# Changing a nanobody against an archaeal nucleotidyltransferase domain

The starting design is a 125-residue nanobody (VHH) that lies across helices, strands and loops of an archaeal polymerase beta nucleotidyltransferase domain-containing protein. All structures and binding outcomes here are predicted by computer, and none is measured.

Target sequence: MMMQKVRELKKRHLNQLKKELPRIKEELIKLGALKIILFGSAVRNELGLMSDIDLVVIIESNKSYIERSVEIYKKIQPIDVDLLIYTPYEFNHMSKENLFIQHILKEGKLIFERDEKT

Starting design: QVQLVESGGGSVQAGGSLRLSCAASGQIFKIFGLGWFRQAPGKEREGVAALLIPRGSTYYADSVKGRFTVSLDNAKNTVYLQMNSLKPEDTALYYCAASKVYGRASYFFDSVDYWGQGTQVTVSA

Predicted structure:
Amino acid sequence: MMMQKVRELKKRHLNQLKKELPRIKEELIKLGALKIILFGSAVRNELGLMSDIDLVVIIESNKSYIERSVEIYKKIQPIDVDLLIYTPYEFNHMSKENLFIQHILKEGKLIFERDEKT
Amino acid sequence: QVQLVESGGGSVQAGGSLRLSCAASGQIFKIFGLGWFRQAPGKEREGVAALLIPRGSTYYADSVKGRFTVSLDNAKNTVYLQMNSLKPEDTALYYCAASKVYGRASYFFDSVDYWGQGTQVTVSA
Repeated sequence: MMMQKVRELKKRHLNQLKKELPRIKEELIKLGALKIILFGSAVRNELGLMSDIDLVVIIESNKSYIERSVEIYKKIQPIDVDLLIYTPYEFNHMSKENLFIQHILKEGKLIFERDEKT
Repeated sequence: QVQLVESGGGSVQAGGSLRLSCAASGQIFKIFGLGWFRQAPGKEREGVAALLIPRGSTYYADSVKGRFTVSLDNAKNTVYLQMNSLKPEDTALYYCAASKVYGRASYFFDSVDYWGQGTQVTVSA
């Protein structure tokens, strides 16, 4: 791929992410997200594709990790954004035991946190 | 603690099909990939197919591409291996595997953290 084509594809990808991220954030908030953490591709291995962004989403749920994840993926239909969807219990566990999640905690950007209620 | 339980193994004639199942339970939120390995008698265990969770990206060994398909039933926390056009050289003990390592689907084969006990597949000529 010529250098000029690569630059143009990166620009289109970035513009798409600028539109997609606010949409996904709003949908997650409507679904009851407690916390949303943004993590860029600069700190993770390439997933073989054009995904530049991970969102870690903390949300209450009575469904299993896989079932909850697939349902939310179907509702949101994210384009080039990966969603990692944890309950508070699961996220607390992962933050203590998983090196990738610990790295997200250090270098990720909190883009939403639901205010205390009740 | 993630537990993996395989089923669906058996005997089939060459050219036949089988579908293997692997039910995952426990702290499934710890894993980023599920997949299949196999070990034929006298050979080393080799990777067969992998699927990333929750994105669903897949990767296949060259020897099974076009014949085997890995898929996920999210409601049952179950990964499947559909094996078509089976050959005698597919005879092996098939293992379900899971990884706690985030990365590419091709990376899965080097990063397994949890193993099932295996299910036997026998393909007769």

Numbering is sequential along each chain and follows no antibody scheme. In CDR1, binder Phe29 nestles among target Tyr65, Tyr86, Tyr89, Glu90, His93 and Met94. Binder Lys30 forms a salt bridge with target Glu97, and binder Phe32 rests on target Leu84 and Met94. The target's helical Ile66 is surrounded by binder Ile28, Ile53 and the framework residues Leu72, Asn74 and Asn77. Binder Arg55 in CDR2 and Tyr102 in CDR3 both reach target Asp82.

Each mutant is made from, and compared with, the best design so far, called the template.

## Lys30Leu + Phe32Pro

Our model estimates that Lys30Leu + Phe32Pro greatly diminishes binding. The mutant has no reliable pose, so any explanation is an inference from the old contacts. Leucine cannot keep the salt bridge to target Glu97. Proline removes the aromatic ring that covers target Leu84 and Met94, and may also distort CDR1. The starting design remains the template.

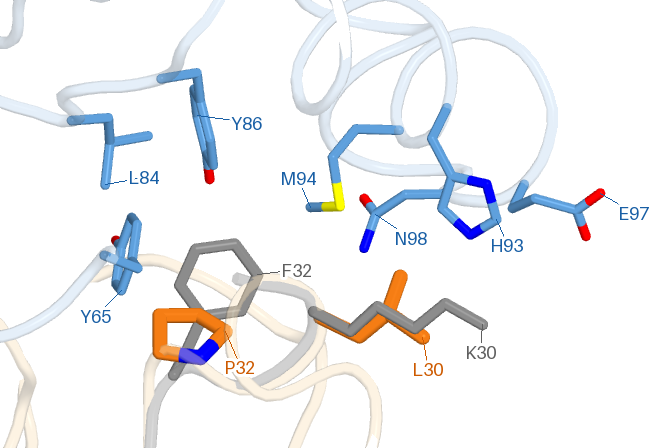
Phe32Pro and Lys30Leu, with old side chains in gray, new ones in orange, and target residues including Leu84, Met94 and Glu97 in blue. These views use one predicted model apiece and draw its polar contacts as dashes; some don't hold up in repeat predictions, and the text doesn't count them.

## Phe32Leu + Tyr102Ile

For Phe32Leu + Tyr102Ile, the predicted consequence is much worse binding. The nanobody cannot be placed with confidence. In the template, binder Tyr102 hydrogen-bonds to target Asp54 and Asp82 and leans on target Phe100. Isoleucine offers those acids no side-chain donor, while leucine at 32 offers less packing surface than phenylalanine. Either loss could matter, and neither change is kept.

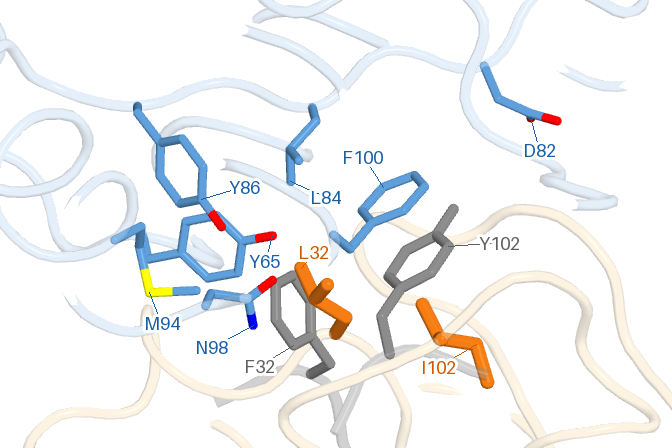
Tyr102Ile and Phe32Leu beside target Asp82, Leu84, Met94 and Phe100.

## Phe32Tyr + Pro54Gly

Think of Phe32Tyr + Pro54Gly as an upgrade to predicted binding. Binder Tyr32 stays on target Leu84 and exchanges the Met94 contact for a hydrogen bond to target Tyr86, a plausible use for its added hydroxyl. In CDR2, Pro54 presses on target Ser69 and Tyr73, whereas glycine only grazes that helix.

Elsewhere, binder Asn74 gains a hydrogen bond to the backbone of target Glu67, and binder Phe29 loses touch with target Tyr86. The new hydrogen bonds may outweigh the lost packing, though the credit cannot be assigned to either change. This mutant becomes the template.

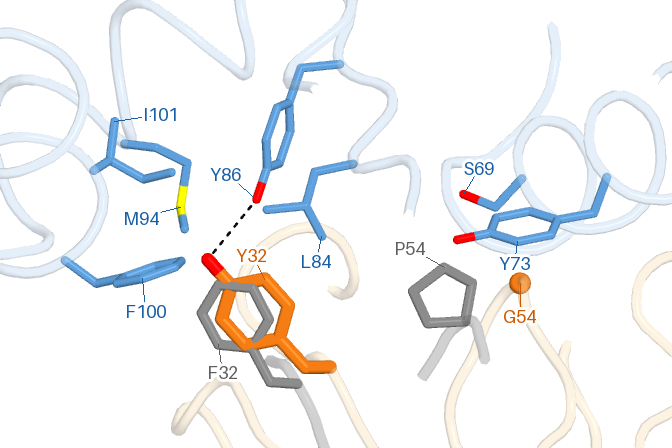
Phe32Tyr and Pro54Gly with target Ser69, Tyr73, Leu84 and Tyr86.

## Ile28Thr + Lys30Leu + Tyr32Pro + Tyr102Pro

The model estimates that Ile28Thr + Lys30Leu + Tyr32Pro + Tyr102Pro sharply reduces binding. No dependable pose emerges. In the template, binder Ile28 touches target Ile66, binder Lys30 lies on target His93, and both tyrosines combine hydrogen bonding with packing against target Leu84. Prolines can reproduce neither the aromatic rings nor their hydroxyls, which makes them likely suspects, but no change is isolated. The template stands.

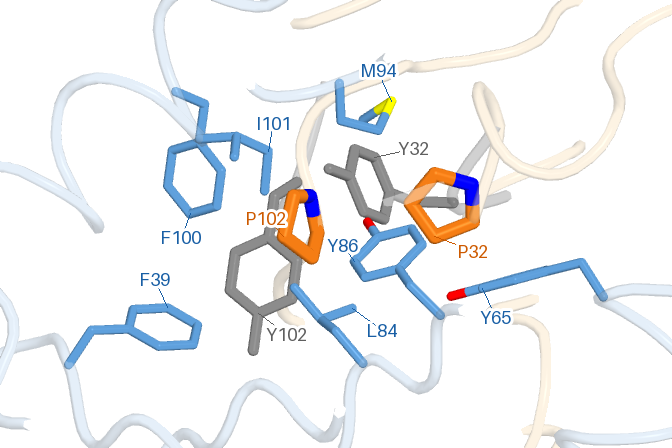
Tyr102Pro and Tyr32Pro near target Leu84, Tyr86 and Phe100.

## Phe29Ile + Gly54Leu

With Phe29Ile + Gly54Leu, computed binding worsens severely. The mutant's position on the target is uncertain. The template's Phe29 fits among target Tyr65, Glu90, His93 and Met94, where a branched isoleucine may be a poor substitute for a flat ring. Leucine at 54 adds bulk close to the target helix bearing Ser69, Val70 and Tyr73. Both changes are dropped.

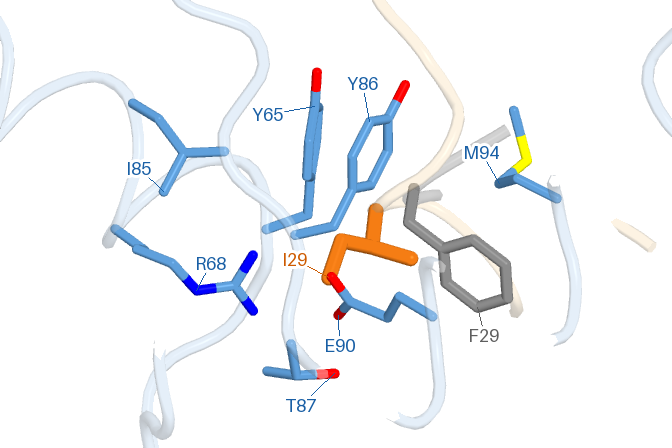
Phe29Ile laid onto the template's pose, among target Tyr65, Tyr86, Glu90 and Met94.

## Phe29His + Gly54Tyr

Phe29His + Gly54Tyr amounts to a large downgrade in predicted binding. Again there is no trustworthy pose. Histidine keeps a ring at binder position 29, but a smaller and more polar one, and tyrosine at 54 is bulkier still than leucine. Because this mutant and the previous one alter the same positions, they cannot distinguish a need for phenylalanine from crowding at 54. The template is unchanged.

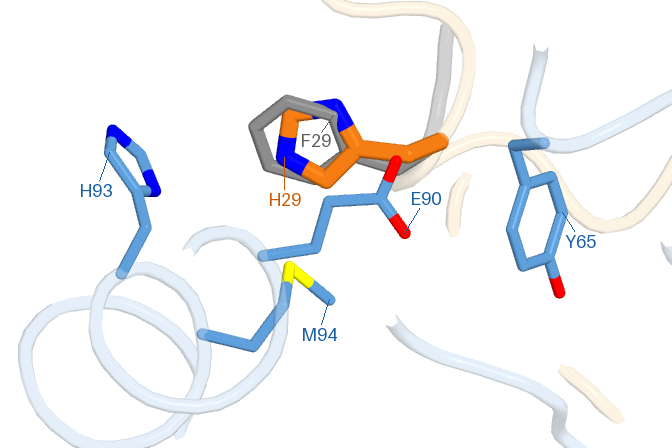
Phe29His laid onto the template's pose, with target Tyr65, Glu90, His93 and Met94.

## Ile28Phe + Lys100Gln

By our model's estimate, Ile28Phe + Lys100Gln weakens binding greatly. The prediction settles on no clear arrangement. Binder Ile28 shares target Ile66 with several other binder residues, so a phenyl ring may not fit there. Binder Lys100 only brushes target Asn98, and that contact says little about the cost of removing its charge. Neither change goes forward.

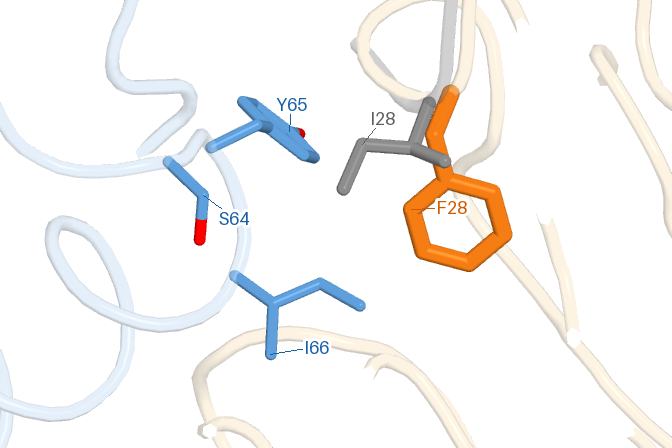
Ile28Phe next to target Ser64, Tyr65 and Ile66.

## Ile28Thr + Tyr32Pro + Gly54Pro + Tyr102Arg

The expected consequence of Ile28Thr + Tyr32Pro + Gly54Pro + Tyr102Arg is far poorer binding. The pose is too uncertain to supply new contacts. Proline at 54 merely restores the starting residue, while the changes at 32 and 102 remove both tyrosines from target Leu84. Every mutant with Pro32 has fared badly, which casts suspicion on it, although it never appears alone. The template stays.

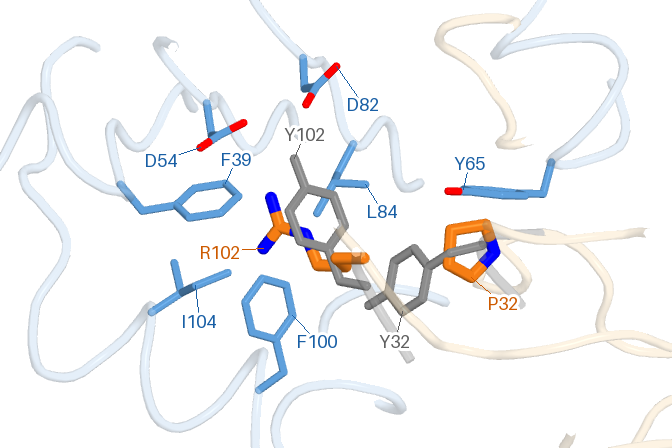
Tyr102Arg and Tyr32Pro laid onto the template's pose, near target Asp54, Asp82, Leu84 and Phe100.

## Ile28Thr + Tyr102Arg

Think of Ile28Thr + Tyr102Arg as a step up in modelled binding. Binder Thr28 keeps the contact with target Ile66. Binder Arg102 replaces the tyrosine's hydrogen bonds to target Asp54 and Asp82 with salt bridges, and still lies against target Leu84 and Phe100. A long side chain with a positive tip plausibly suits this mix of acidic and hydrophobic surface.

Binder Phe29 also regains target Tyr86 and Tyr89, while binder Ile53 lets go of target Tyr65. The previous mutant differs from this one only by Pro32 and Pro54, so its poor result traces to one or both prolines. Thr28 and Arg102 enter the template.

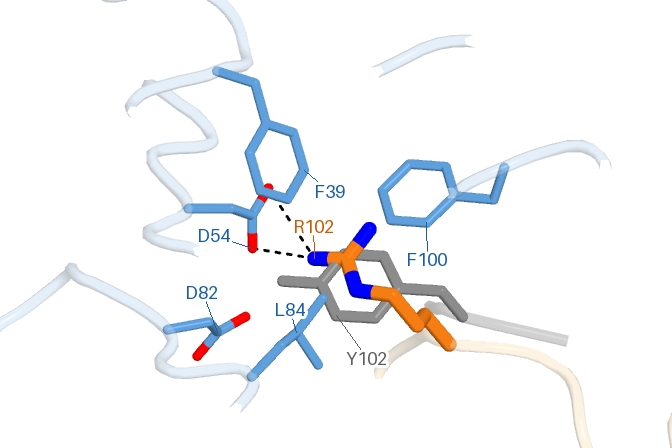
Tyr102Arg with target Asp54, Asp82, Leu84 and Phe100.

## Leu52Arg + Val101Ile + Ala105Pro + Ser106Trp

Our model estimates that Leu52Arg + Val101Ile + Ala105Pro + Ser106Trp boosts binding. None of the replaced residues has a steady contact with the target. In CDR2, Arg52 now forms a salt bridge with target Asp82 and a hydrogen bond to target Tyr73. In CDR3, the slightly larger Ile101 reaches target Leu84 and Phe100 and makes a backbone hydrogen bond to target Asn98. Binder Pro105 only skims target Met50 and Asp52, and Trp106 makes no lasting contact.

Binder Tyr32 picks up target Asp52, while binder Arg102 gives up its salt bridges and its contact with target Leu84. Arg52 and Ile101 thus appear to take over much of its role, though neither is tested alone. All four changes join the template.

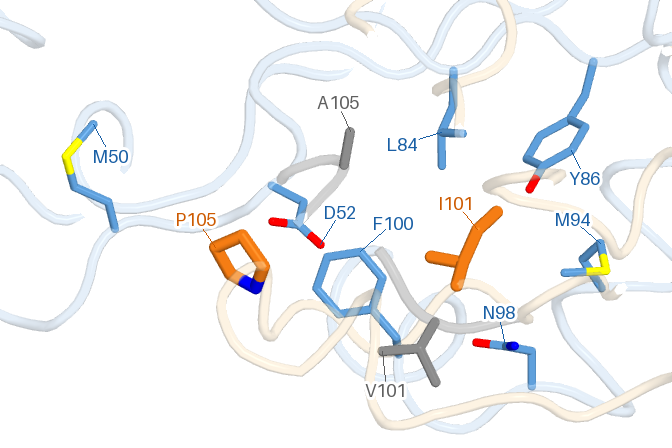
Val101Ile and Ala105Pro with target Met50, Asp52, Leu84, Asn98 and Phe100.

## Gln27Arg + Lys30Thr + Tyr32Ser + Arg52His

For Gln27Arg + Lys30Thr + Tyr32Ser + Arg52His, the prediction is that binding worsens. Binder Arg27 settles on target His93, which glutamine hardly reaches, and position 30 shifts from target His93 to Met94. However, Ser32 loses the tyrosine's packing on target Asp52 and Ile53. His52, shorter than arginine and mostly uncharged, holds neither target Tyr73 nor Asp82. These losses seem to outweigh the gains, and the template is retained.

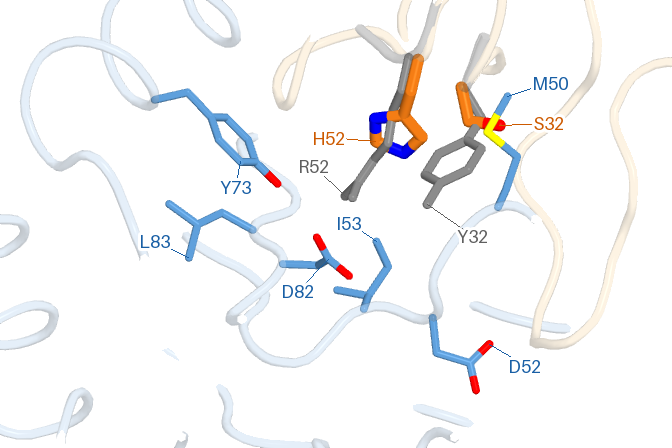
Arg52His and Tyr32Ser with target Asp52, Ile53, Tyr73 and Asp82.

## Ile101Pro + Pro105Ala

Ile101Pro + Pro105Ala counts as a downgrade to predicted binding. Binder Pro101 still covers target Leu84 and Phe100 and adds Met94, but the backbone hydrogen bond to target Asn98 disappears, perhaps because proline constrains the loop and lacks an amide hydrogen. Binder Ala105 gains a backbone hydrogen bond to target Asp52, and binder Lys30 gains target Met94.

Against this, binder Tyr32 leaves target Asp52, and binder Asn74 loses its hydrogen bond to target Glu67. Such mixed contacts do not fully explain the result. The changes are discarded.

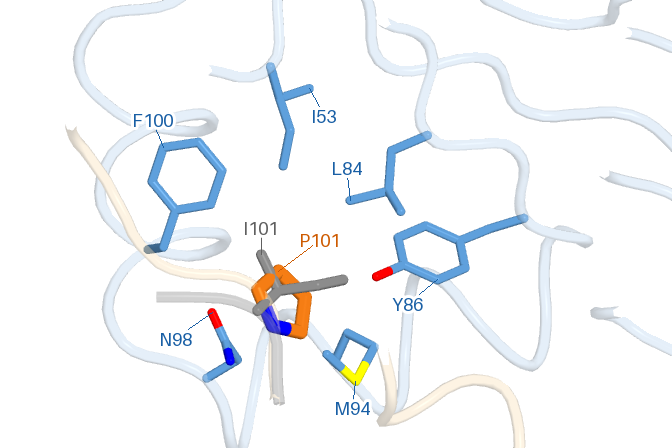
Ile101Pro among target Leu84, Met94, Asn98 and Phe100.

## Arg52Asn + Arg102Leu

The model estimates that Arg52Asn + Arg102Leu cuts binding steeply. Short, neutral Asn52 loses the links to target Tyr73 and Asp82. Binder Leu102 packs against target Ile53, Leu84 and Phe100, where the arginine only brushes Phe100, and binder Tyr32 trades target Asp52 for a hydrogen bond to Tyr86. Meanwhile binder Ile101 loses target Leu84 and Asn98. The leucine may displace its neighbor, and the pair also removes positive charge near an acidic surface. The template keeps both arginines.

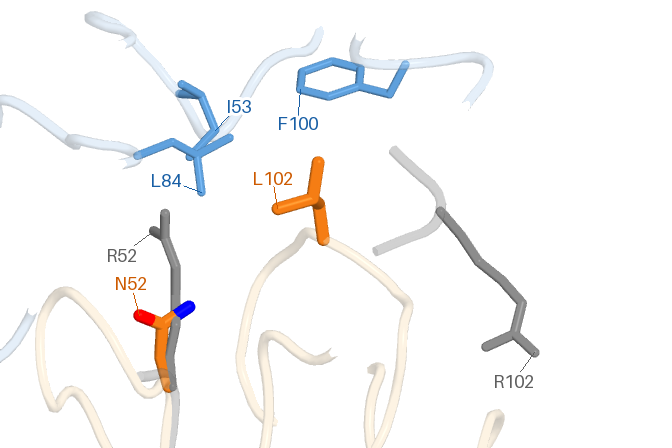
Arg102Leu and Arg52Asn, with the template laid onto the mutant's pose, near target Ile53, Leu84 and Phe100.

## Ile101Phe + Arg104Phe

With Ile101Phe + Arg104Phe, modelled binding becomes much worse. Neither phenylalanine finds a steady contact. Binder Arg104 only grazes target Asp52 in the template, so the clearer loss is the hold of Ile101 on target Leu84, Phe100 and Asn98, a site where a ring may be too large.

Binder Phe29 also loses target Tyr89, and binder Tyr32 again swaps target Asp52 for Tyr86. Binder Arg102 recovers its salt bridges to target Asp54 and Asp82, apparently without making up the difference. Neither change is adopted.

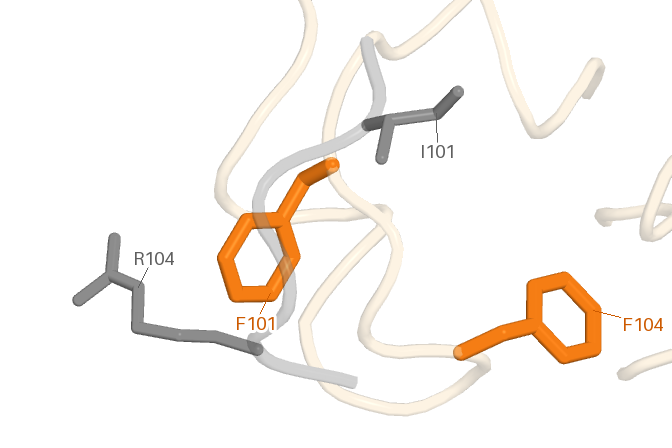
Ile101Phe and Arg104Phe, with the template laid onto the mutant's pose and no target residue close enough to draw.

## Gly54Leu + Ile101Val

Think of Gly54Leu + Ile101Val as a major downgrade to expected binding. No convincing pose is found. Valine may give up the packing on target Leu84 and Phe100, but earlier templates dock with Val101. Crowding of the target helix around Ser69 and Tyr73 therefore seems the likelier cause, consistent with the other mutants carrying leucine or tyrosine at binder position 54. The template stays as it is.

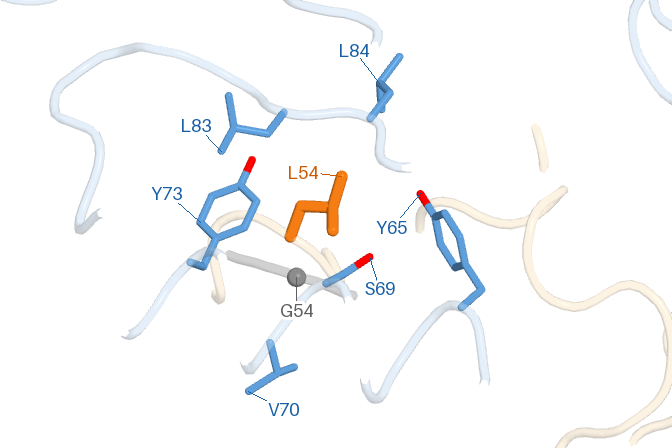
Gly54Leu facing target Ser69, Val70 and Tyr73.

## The final design and what the target wants

The best design overall is the template established by Leu52Arg + Val101Ile + Ala105Pro + Ser106Trp, which also carries Ile28Thr, Phe32Tyr, Pro54Gly and Tyr102Arg. It is predicted to bind far better than the starting design, and its interface is modelled with confidence.

Final design: QVQLVESGGGSVQAGGSLRLSCAASGQTFKIYGLGWFRQAPGKEREGVAALRIGRGSTYYADSVKGRFTVSLDNAKNTVYLQMNSLKPEDTALYYCAASKIRGRPWYFFDSVDYWGQGTQVTVSA

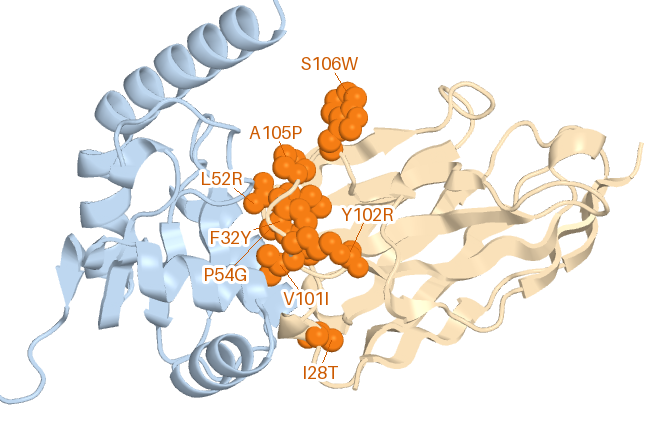
The whole final complex, with the target in pale blue, the binder in pale orange and side chains that differ from the start as orange spheres.

The predictions favor a binder that combines hydrophobic packing with positive charge at target Asp82. In CDR1, that means Phe29 among the target's Tyr65, Tyr86, Tyr89 and Met94, and an aromatic residue at 32, here a tyrosine against target Asp52 and Ile53. In CDR2, it means arginines at 52 and 55, both pairing with target Asp82 and touching Tyr73. In CDR3, a medium-sized aliphatic residue, Ile101, covers target Leu84 and Phe100 while its backbone bonds to Asn98. Binder Thr28, Ile53, Leu72, Asn74 and Asn77 enclose target Ile66. Arginine is retained at 102, though its final contact is slight.

The predictions disfavor mutants with proline at 32, bulky residues at 54, replacements for Phe29, shorter residues at 52, or proline or phenylalanine at 101. Each of these comes paired with other changes, so they are tendencies to design around rather than isolated effects.